The target was a zinc-binding protein.

Target sequence: MSDTCNCEPTEILIFPCSGGSNVGQIANQAGVDLTKAGVGKLYCLAGIGGHLDSFIESAKVARRIVAIDGCPAGCAKKTLEHAGFKVTDYTIATELGIKKNHDFNLATGDINTVCAEIRRQLGR

Starting binder sequence: DNLYMEQEGKDLEVEGENFQVVQMEDGTYIGRLIDSDDPFVVKVEIEDGKYNVSILEGDSKESYSVPKSDYSLIASKNKIKIEKIQN

Folding the sequences together gives this model.
Amino acid sequence: MSDTCNCEPTEILIFPCSGGSNVGQIANQAGVDLTKAGVGKLYCLAGIGGHLDSFIESAKVARRIVAIDGCPAGCAKKTLEHAGFKVTDYTIATELGIKKNHDFNLATGDINTVCAEIRRQLGR
Amino acid sequence: DNLYMEQEGKDLEVEGENFQVVQMEDGTYIGRLIDSDDPFVVKVEIEDGKYNVSILEGDSKESYSVPKSDYSLIASKNKIKIEKIQN
Repeated sequence: MSDTCNCEPTEILIFPCSGGSNVGQIANQAGVDLTKAGVGKLYCLAGIGGHLDSFIESAKVARRIVAIDGCPAGCAKKTLEHAGFKVTDYTIATELGIKKNHDFNLATGDINTVCAEIRRQLGR
Repeated sequence: DNLYMEQEGKDLEVEGENFQVVQMEDGTYIGRLIDSDDPFVVKVEIEDGKYNVSILEGDSKESYSVPKSDYSLIASKNKIKIEKIQN
């Protein structure tokens, strides 16, 4: 028997959409805020979408894969699924009552609403 | 903290407090550097008769295979070592 390295992965990776509407940017800022708070680690969705092997292999050992989309188009979730990952925790900002528009003066309350839902799903 | 990494021929040793190794359900070892700005990954796939080693850093990939008859694998929470067996 080799020396055991059976520690379960503990890292929570957060993949926000950073699309061209307020809700995409709210998703991204929620990911940033959750990282600052130590809830999870903001990870590069573009690295997954570009199929960069180091990003792909790193994500394989995540305990949780959190996707945050701004709207039902589901860009973050679809990107992860096309790379072969199962999203473990999923949130859509517009389904939390946040109205989609192109006003990039993001409301702190909207960002906090997304963060609170992610925390609820993670139990953190 | 500091990552120790040494390669010589097909020998490999990677060890560090921030190098986390996980064994996947299929037996594959994936070691990754957790406090780095860029991903750094060592993957060791275990097949019948051989170890398949991949070293991934940014857009760089190095892969090779070694026979289990000639090489040993030591893997722990913070270490992956592949080295030629000496008589």

Every structure and every effect on binding described here came from computation, not from experiment.

With R32F/P39G made, the binder was predicted to bind the target about as well as before. The edits replaced a positive charge on its fourth strand with an aromatic ring, and a rigid loop proline with flexible glycine. Neither version could be placed reliably on the target, and the starting sequence remained the working design.

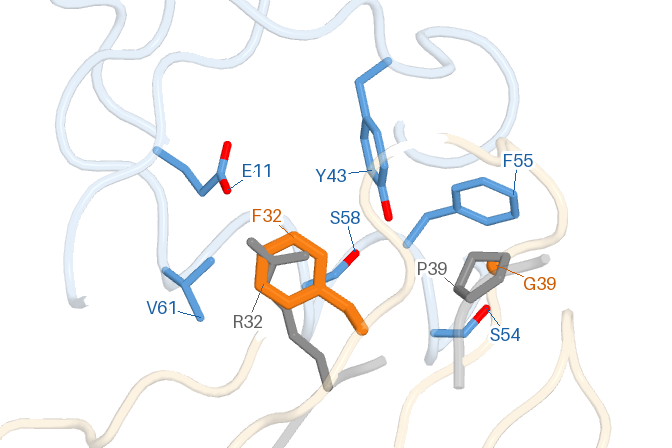
R32F/P39G, with old side chains in gray, new ones in orange, and target Glu11, Tyr43, Ser54, Phe55, Ser58 and Val61 in blue. Each close-up shows one of several predicted models, with close polar atoms joined by dashes; the discussion ignores those that don't recur across predictions.

M24A/A75H left the binder weaker in the prediction. It cut a long hydrophobic side chain on the third strand down to a methyl group and put an imidazole ring on the eighth. With no dependable binding geometry and two edits at once, the loss could not be traced to either. Both were dropped.

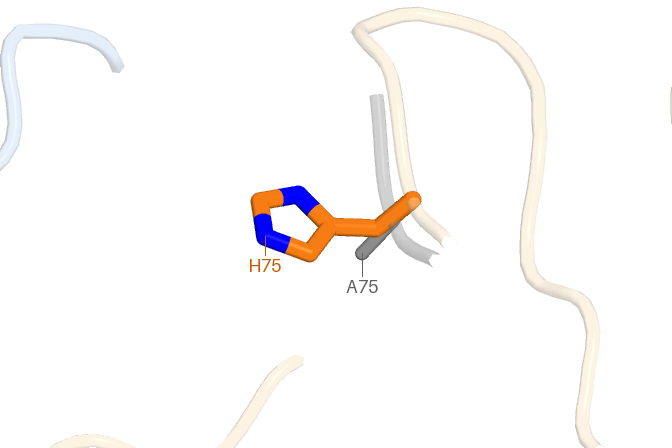
A75H, with the old binder laid onto the new pose and no target residue close enough to draw.

Carrying V21Y, the binder formed a modelled interaction that roughly matched that of the working design. A large phenol ring in place of a small branched side chain on the third strand left the binding mode unresolved, and the binder kept Val21.

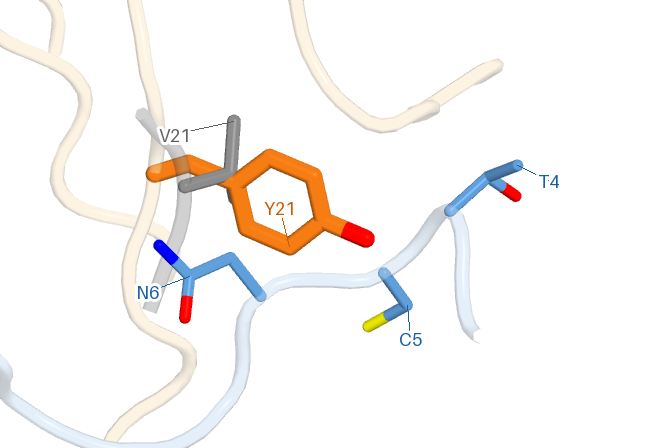
V21Y beside target Thr4, Cys5 and Asn6.

The computed verdict on L56T was detrimental. Threonine is shorter and more polar than the leucine it replaced on the binder's sixth strand, so useful hydrophobic surface may have been lost, although there were no trustworthy contacts to confirm this. Leucine stayed.

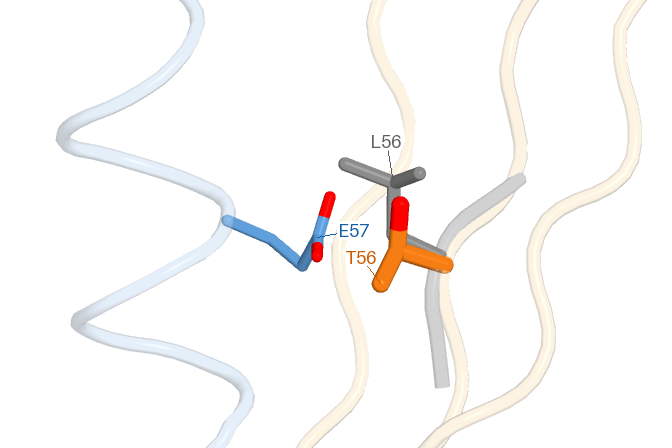
L56T and target Glu57, with the old binder laid onto the new pose.

Following L56H/A75R, the complex was predicted to be less stable. Two nonpolar binder residues, on the sixth and eighth strands, became a polar ring and a long cation. The binder's placement was still uncertain and either edit could have been responsible, so neither was carried forward.

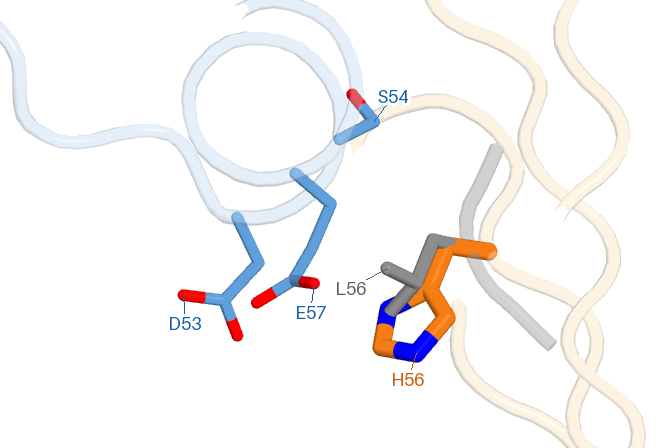
L56H beside target Asp53, Ser54 and Glu57.

When Y29I/A75V was made, the binder was expected to bind about equally well. Its fourth strand traded an aromatic side chain for an aliphatic one, and its eighth gained a little nonpolar bulk. No clear binding mode emerged, and the working design was unchanged.

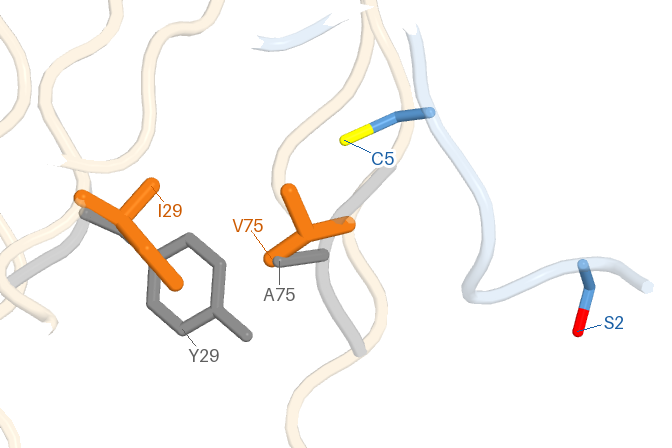
Y29I/A75V with target Ser2 and Cys5.

R32E/P39A gave a weaker predicted binder and was set aside. This design reversed the charge at binder position 32 while keeping a fairly long side chain, and it removed the proline's constraint on the loop. Simply taking away the positive charge was not enough in this pairing, though no reliable contacts showed why.

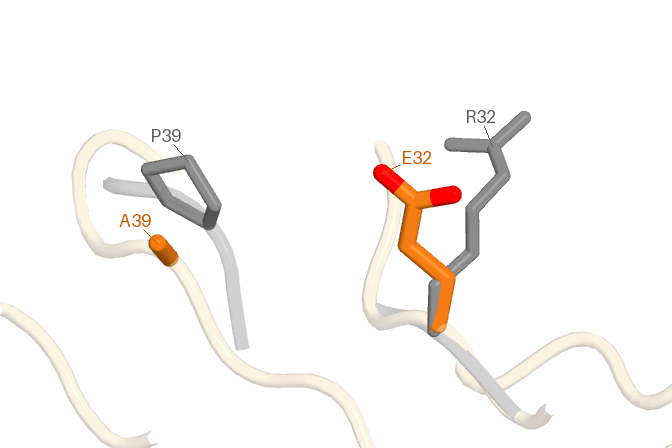
R32E/P39A, with the old binder laid onto the new pose and no target residue within drawing range.

Carrying I30F/S76V, the binder made a weaker computed interaction than the working design. Both edits added hydrophobic bulk, on the fourth and eighth strands. Such bulk generally helps only where a partner has room for it, but the complex was too uncertain to judge the fit. The pair was discarded.

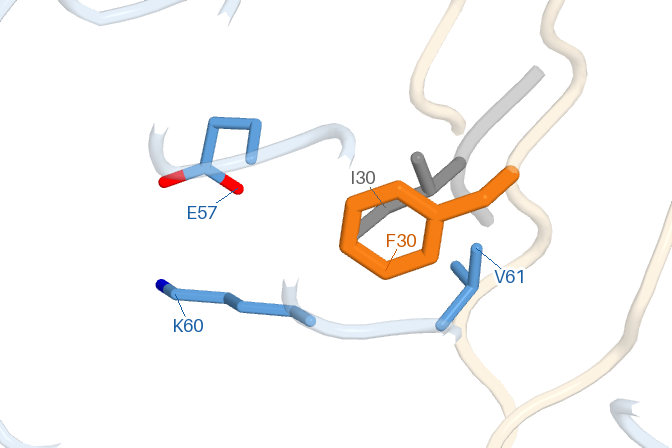
I30F beside target Glu57, Lys60 and Val61.

V21M was judged inconsequential for predicted binding and was not kept. Flexible methionine did no more than tyrosine had to settle the binder on the target, which suggested that a larger side chain at this third-strand position was not what it lacked.

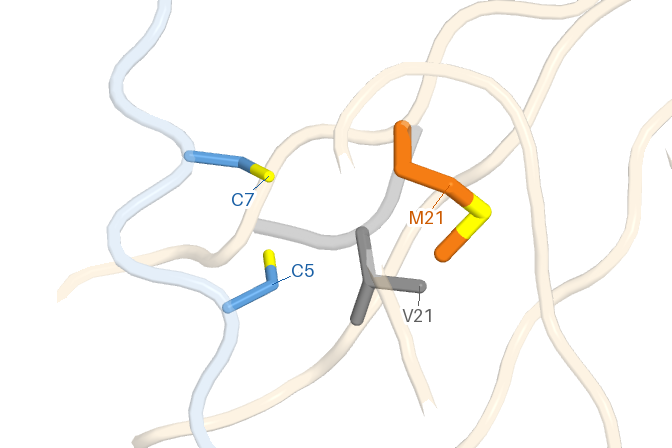
V21M beside target Cys5 and Cys7.

Following I34Y/L56H, the modelled complex was about as stable as before, and the working design stood. A binder loop isoleucine became tyrosine, while the sixth strand again received histidine. That histidine had fared worse alongside A75R, so either the arginine had been costly or the tyrosine compensated here. The geometry was too ill-defined to say which.

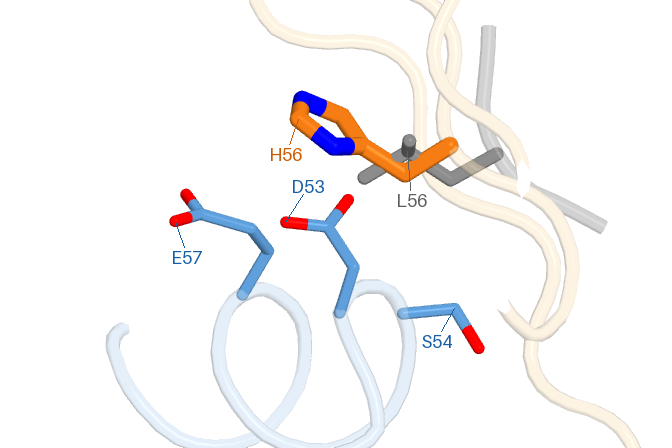
L56H with target Asp53, Ser54 and Glu57.

Once R32A was made, the binder was predicted to bind far better, and this became the working design. It now took up a well-defined position, with Ala32 on its fourth strand resting against Ser58 and Val61 of a target helix. Arginine had probably been too large to let the strand approach that helix. A need for a small side chain would also fit the lack of any gain in the designs with phenylalanine or glutamate here, although each of those carried a second edit.

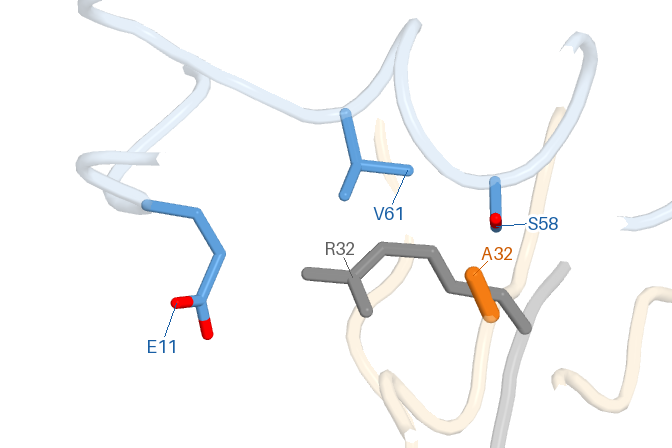
R32A beside target Glu11, Ser58 and Val61.

I34F left an about equally good binder in the prediction. In its loop, binder Ile34 already lay against target Glu11, Tyr43, Ser58 and Val61. Phenylalanine kept these, reached target Leu13 and Lys41, and added a backbone hydrogen bond with that lysine. However, binder Gln20 lost its packing against target Glu11, as did binder Ala32 against target Val61. The gains and losses seemed to cancel, and the edit was not adopted.

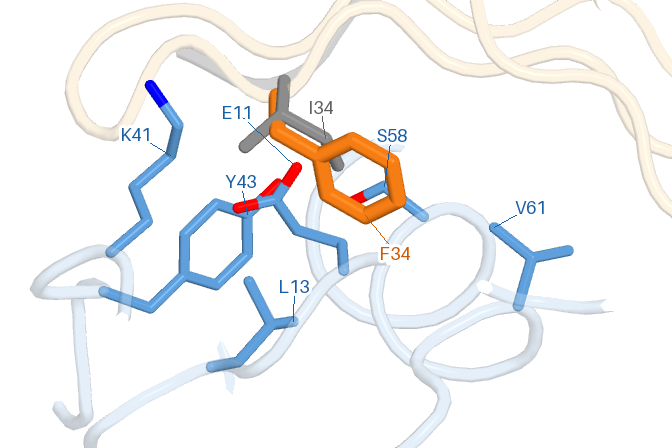
I34F among target Glu11, Leu13, Lys41, Tyr43, Ser58 and Val61.

Carrying I30T, the binder formed an interaction computed to be on a par with that of the working design. Ile30 on its fourth strand had touched both Lys60 and Val61 of the target helix, whereas the smaller threonine reached only Val61. Elsewhere, binder Ala75 came against target Thr4. The position appeared to tolerate some polarity without profiting from it, and isoleucine was retained.

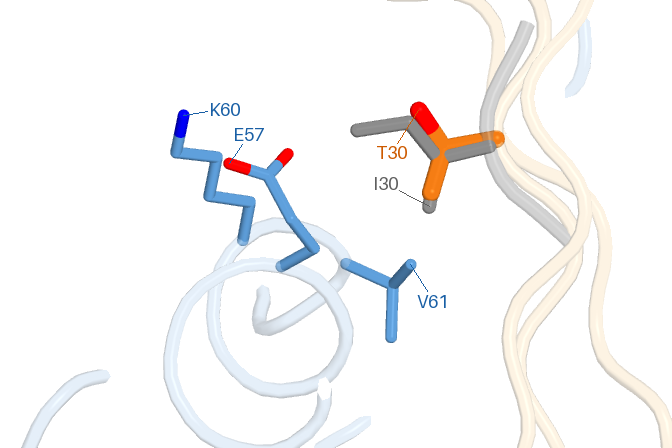
I30T beside target Glu57, Lys60 and Val61.

The computed verdict on V41N/S76L was strongly detrimental. Binder Val41, on the fifth strand, had sat against Ser54, Glu57 and Ser58 of the target helix, while binder Ser76, on the eighth, only grazed target Cys5 and Cys7. After the edits, the binder could no longer be placed reliably. A polar amide in the valine's snug site was a plausible cause, but the bulkier leucine could also have interfered. Both edits were rejected.

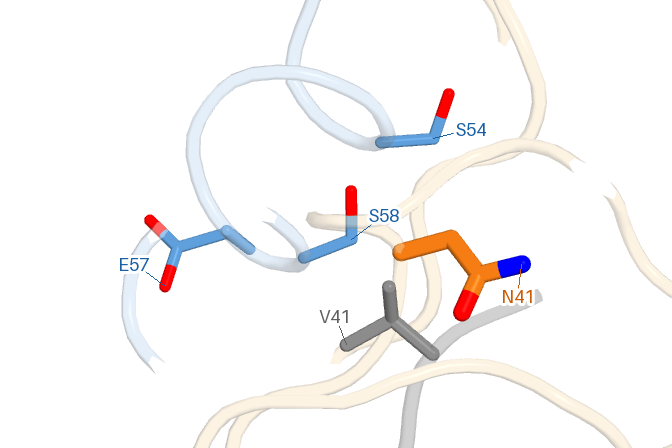
V41N with target Ser54, Glu57 and Ser58, the variant laid onto the earlier design's pose.

Following I34L/D38P, the complex was predicted to be more stable, and both loop edits joined R32A in the working design. Binder Leu34 kept the isoleucine's contacts with target Glu11, Tyr43, Ser58 and Val61 and extended to target Lys41. Binder Asp38 had made no lasting contact, but proline there met the ring of target Phe55, a natural partner for its nonpolar surface.

Binder Asp35 also gained a salt bridge with target Lys41, and binder Pro39 and Gly58 gained backbone hydrogen bonds with target Ser54. In exchange, binder Gln20 lost a hydrogen bond to target Thr10, and binder Ala32 and Ser36 drew away from target Val61 and Tyr43, respectively. Proline may have stiffened the loop in a useful shape, but neither edit was tested alone.

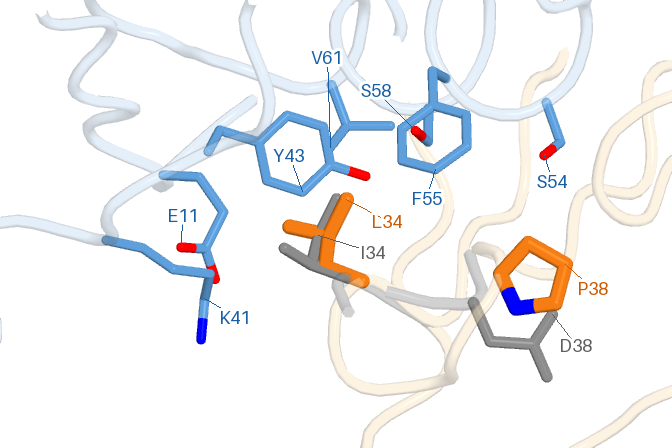
I34L/D38P among target Glu11, Lys41, Tyr43, Ser54, Phe55, Ser58 and Val61.

With V22M/A32I made, the binder was expected to bind far worse, and the pair was dropped. On its third strand, Val22 had touched target Pro9 and Val61, and methionine kept only Val61. Binder Ile32 reached that same valine as well as target Ser58, and binder Met24 moved against the valine too. Meanwhile, binder Gln23 lost its main-chain hydrogen bond with target Cys7, and binder Ile30 and Leu34 parted from target Lys60 and Glu11, respectively. Crowding around target Val61 probably pushed the surfaces apart. That agreed with a need for a small residue at binder position 32, though the methionine may have shared the blame.

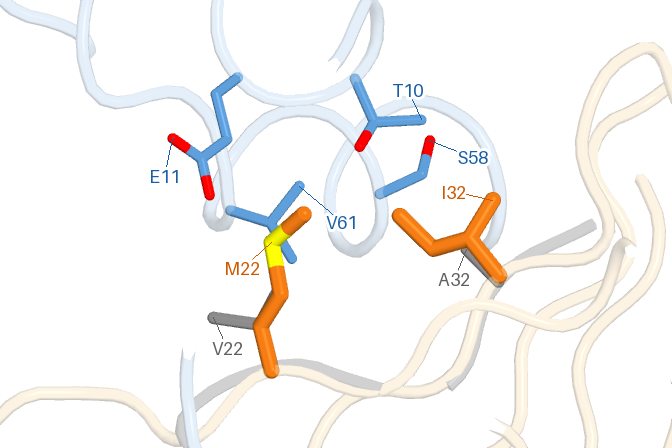
V22M/A32I with target Thr10, Glu11, Ser58 and Val61, the old binder laid onto the new pose.

Y29I/G58Q made for a stronger predicted binder and entered the working design. On the fourth strand, binder Tyr29 had only brushed target Cys5, and isoleucine was similarly peripheral at target Asp3. In the loop, binder Gln58 gave up the glycine's backbone hydrogen bonds with target Ser54 and found no steady partner. The edited residues' own contacts therefore did not explain the gain.

Elsewhere, binder Gln23 exchanged its main-chain bond with target Cys7 for hydrogen bonds to the backbone of target Asp3 and Cys5. Binder Pro39 lost its bond to target Ser54 but settled against target Ser58, and binder Ile30 left target Val61. The benefit may have come from this reseating. Y29I had made no evident difference alongside A75V, but that was before the binder had a defined position, so G58Q could not take sole credit.

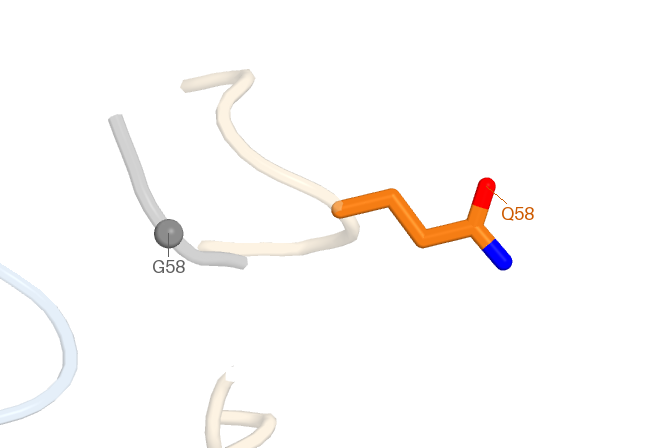
G58Q, with the old binder laid onto the new pose and no target residue near enough to draw.

Carrying Q23M, the binder formed a weaker modelled interaction than the working design. Gln23, on its third strand, had hydrogen-bonded to the backbone of target Asp3 and Cys5 and leaned on target Thr4. Methionine, similar in length but lacking the amide, made only a main-chain bond with target Cys7. Binder Ile30 regained target Val61, but target Asp3 lost both its packing with binder Ile46 and its salt bridge with binder Lys68. The amide appeared to hold the target's N-terminal segment in place for these other partners, and glutamine was kept.

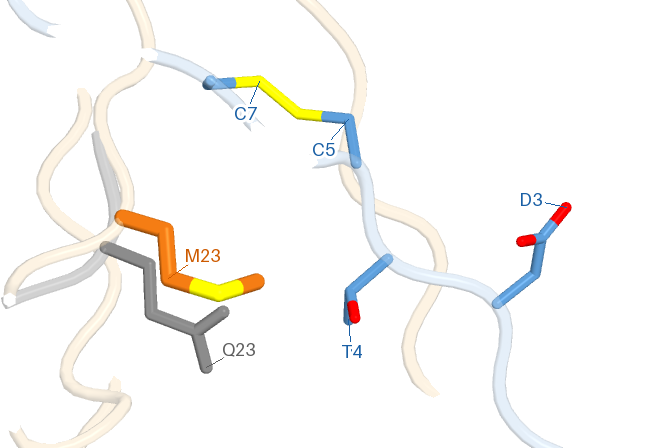
Q23M beside target Asp3, Thr4, Cys5 and Cys7.

The best design overall carried Y29I/R32A/I34L/D38P/G58Q. It ranked far above the start in predicted binding, and its interface was modelled with confidence.

Final binder sequence: DNLYMEQEGKDLEVEGENFQVVQMEDGTIIGALLDSDPPFVVKVEIEDGKYNVSILEQDSKESYSVPKSDYSLIASKNKIKIEKIQN

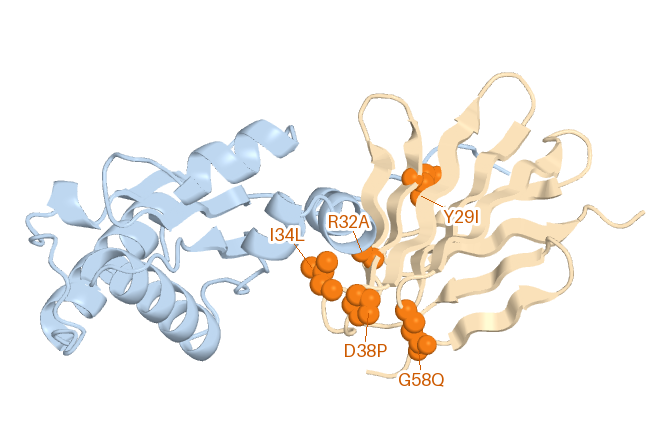
The whole final complex, with the target in pale blue, the binder in pale orange and the side chains that differ from the start as orange spheres.

The predictions favored a binder whose strands lay close against the target helix running from Asp53 to Val61. The clearest preference was for a small side chain at binder position 32, where alanine faced target Ser58. Medium-sized nonpolar residues surrounded it: binder Val41 and Leu56 lay against target Ser54 and Glu57, binder Met24 and Ile30 against target Lys60, and binder Val22 against target Pro9 and Val61. In the adjoining loop, the favored combination was Leu34, spanning target Glu11, Lys41, Tyr43 and the helix, with Pro38, which joined binder Pro39 on target Phe55.

Polar groups completed the modelled interface. Binder position 23 did better with an amide that could bond to the target's N-terminal backbone. Binder Gln20 hydrogen-bonded to target Thr10 and Glu11, and binder Tyr51 to target Asp3, while binder Asp35, Lys43 and Lys68 formed salt bridges with target Lys41, Glu57 and Asp3, respectively. Of these polar positions, only 23 was varied.

The predictions argued against long or bulky side chains at binder position 32, threonine in place of Leu56 and methionine in place of Gln23. On the weaker evidence of paired edits, they also discouraged a polar residue at binder position 41 and added bulk at 22 or 76. Extra contacts from a larger side chain brought no predicted benefit when its neighbours lost theirs.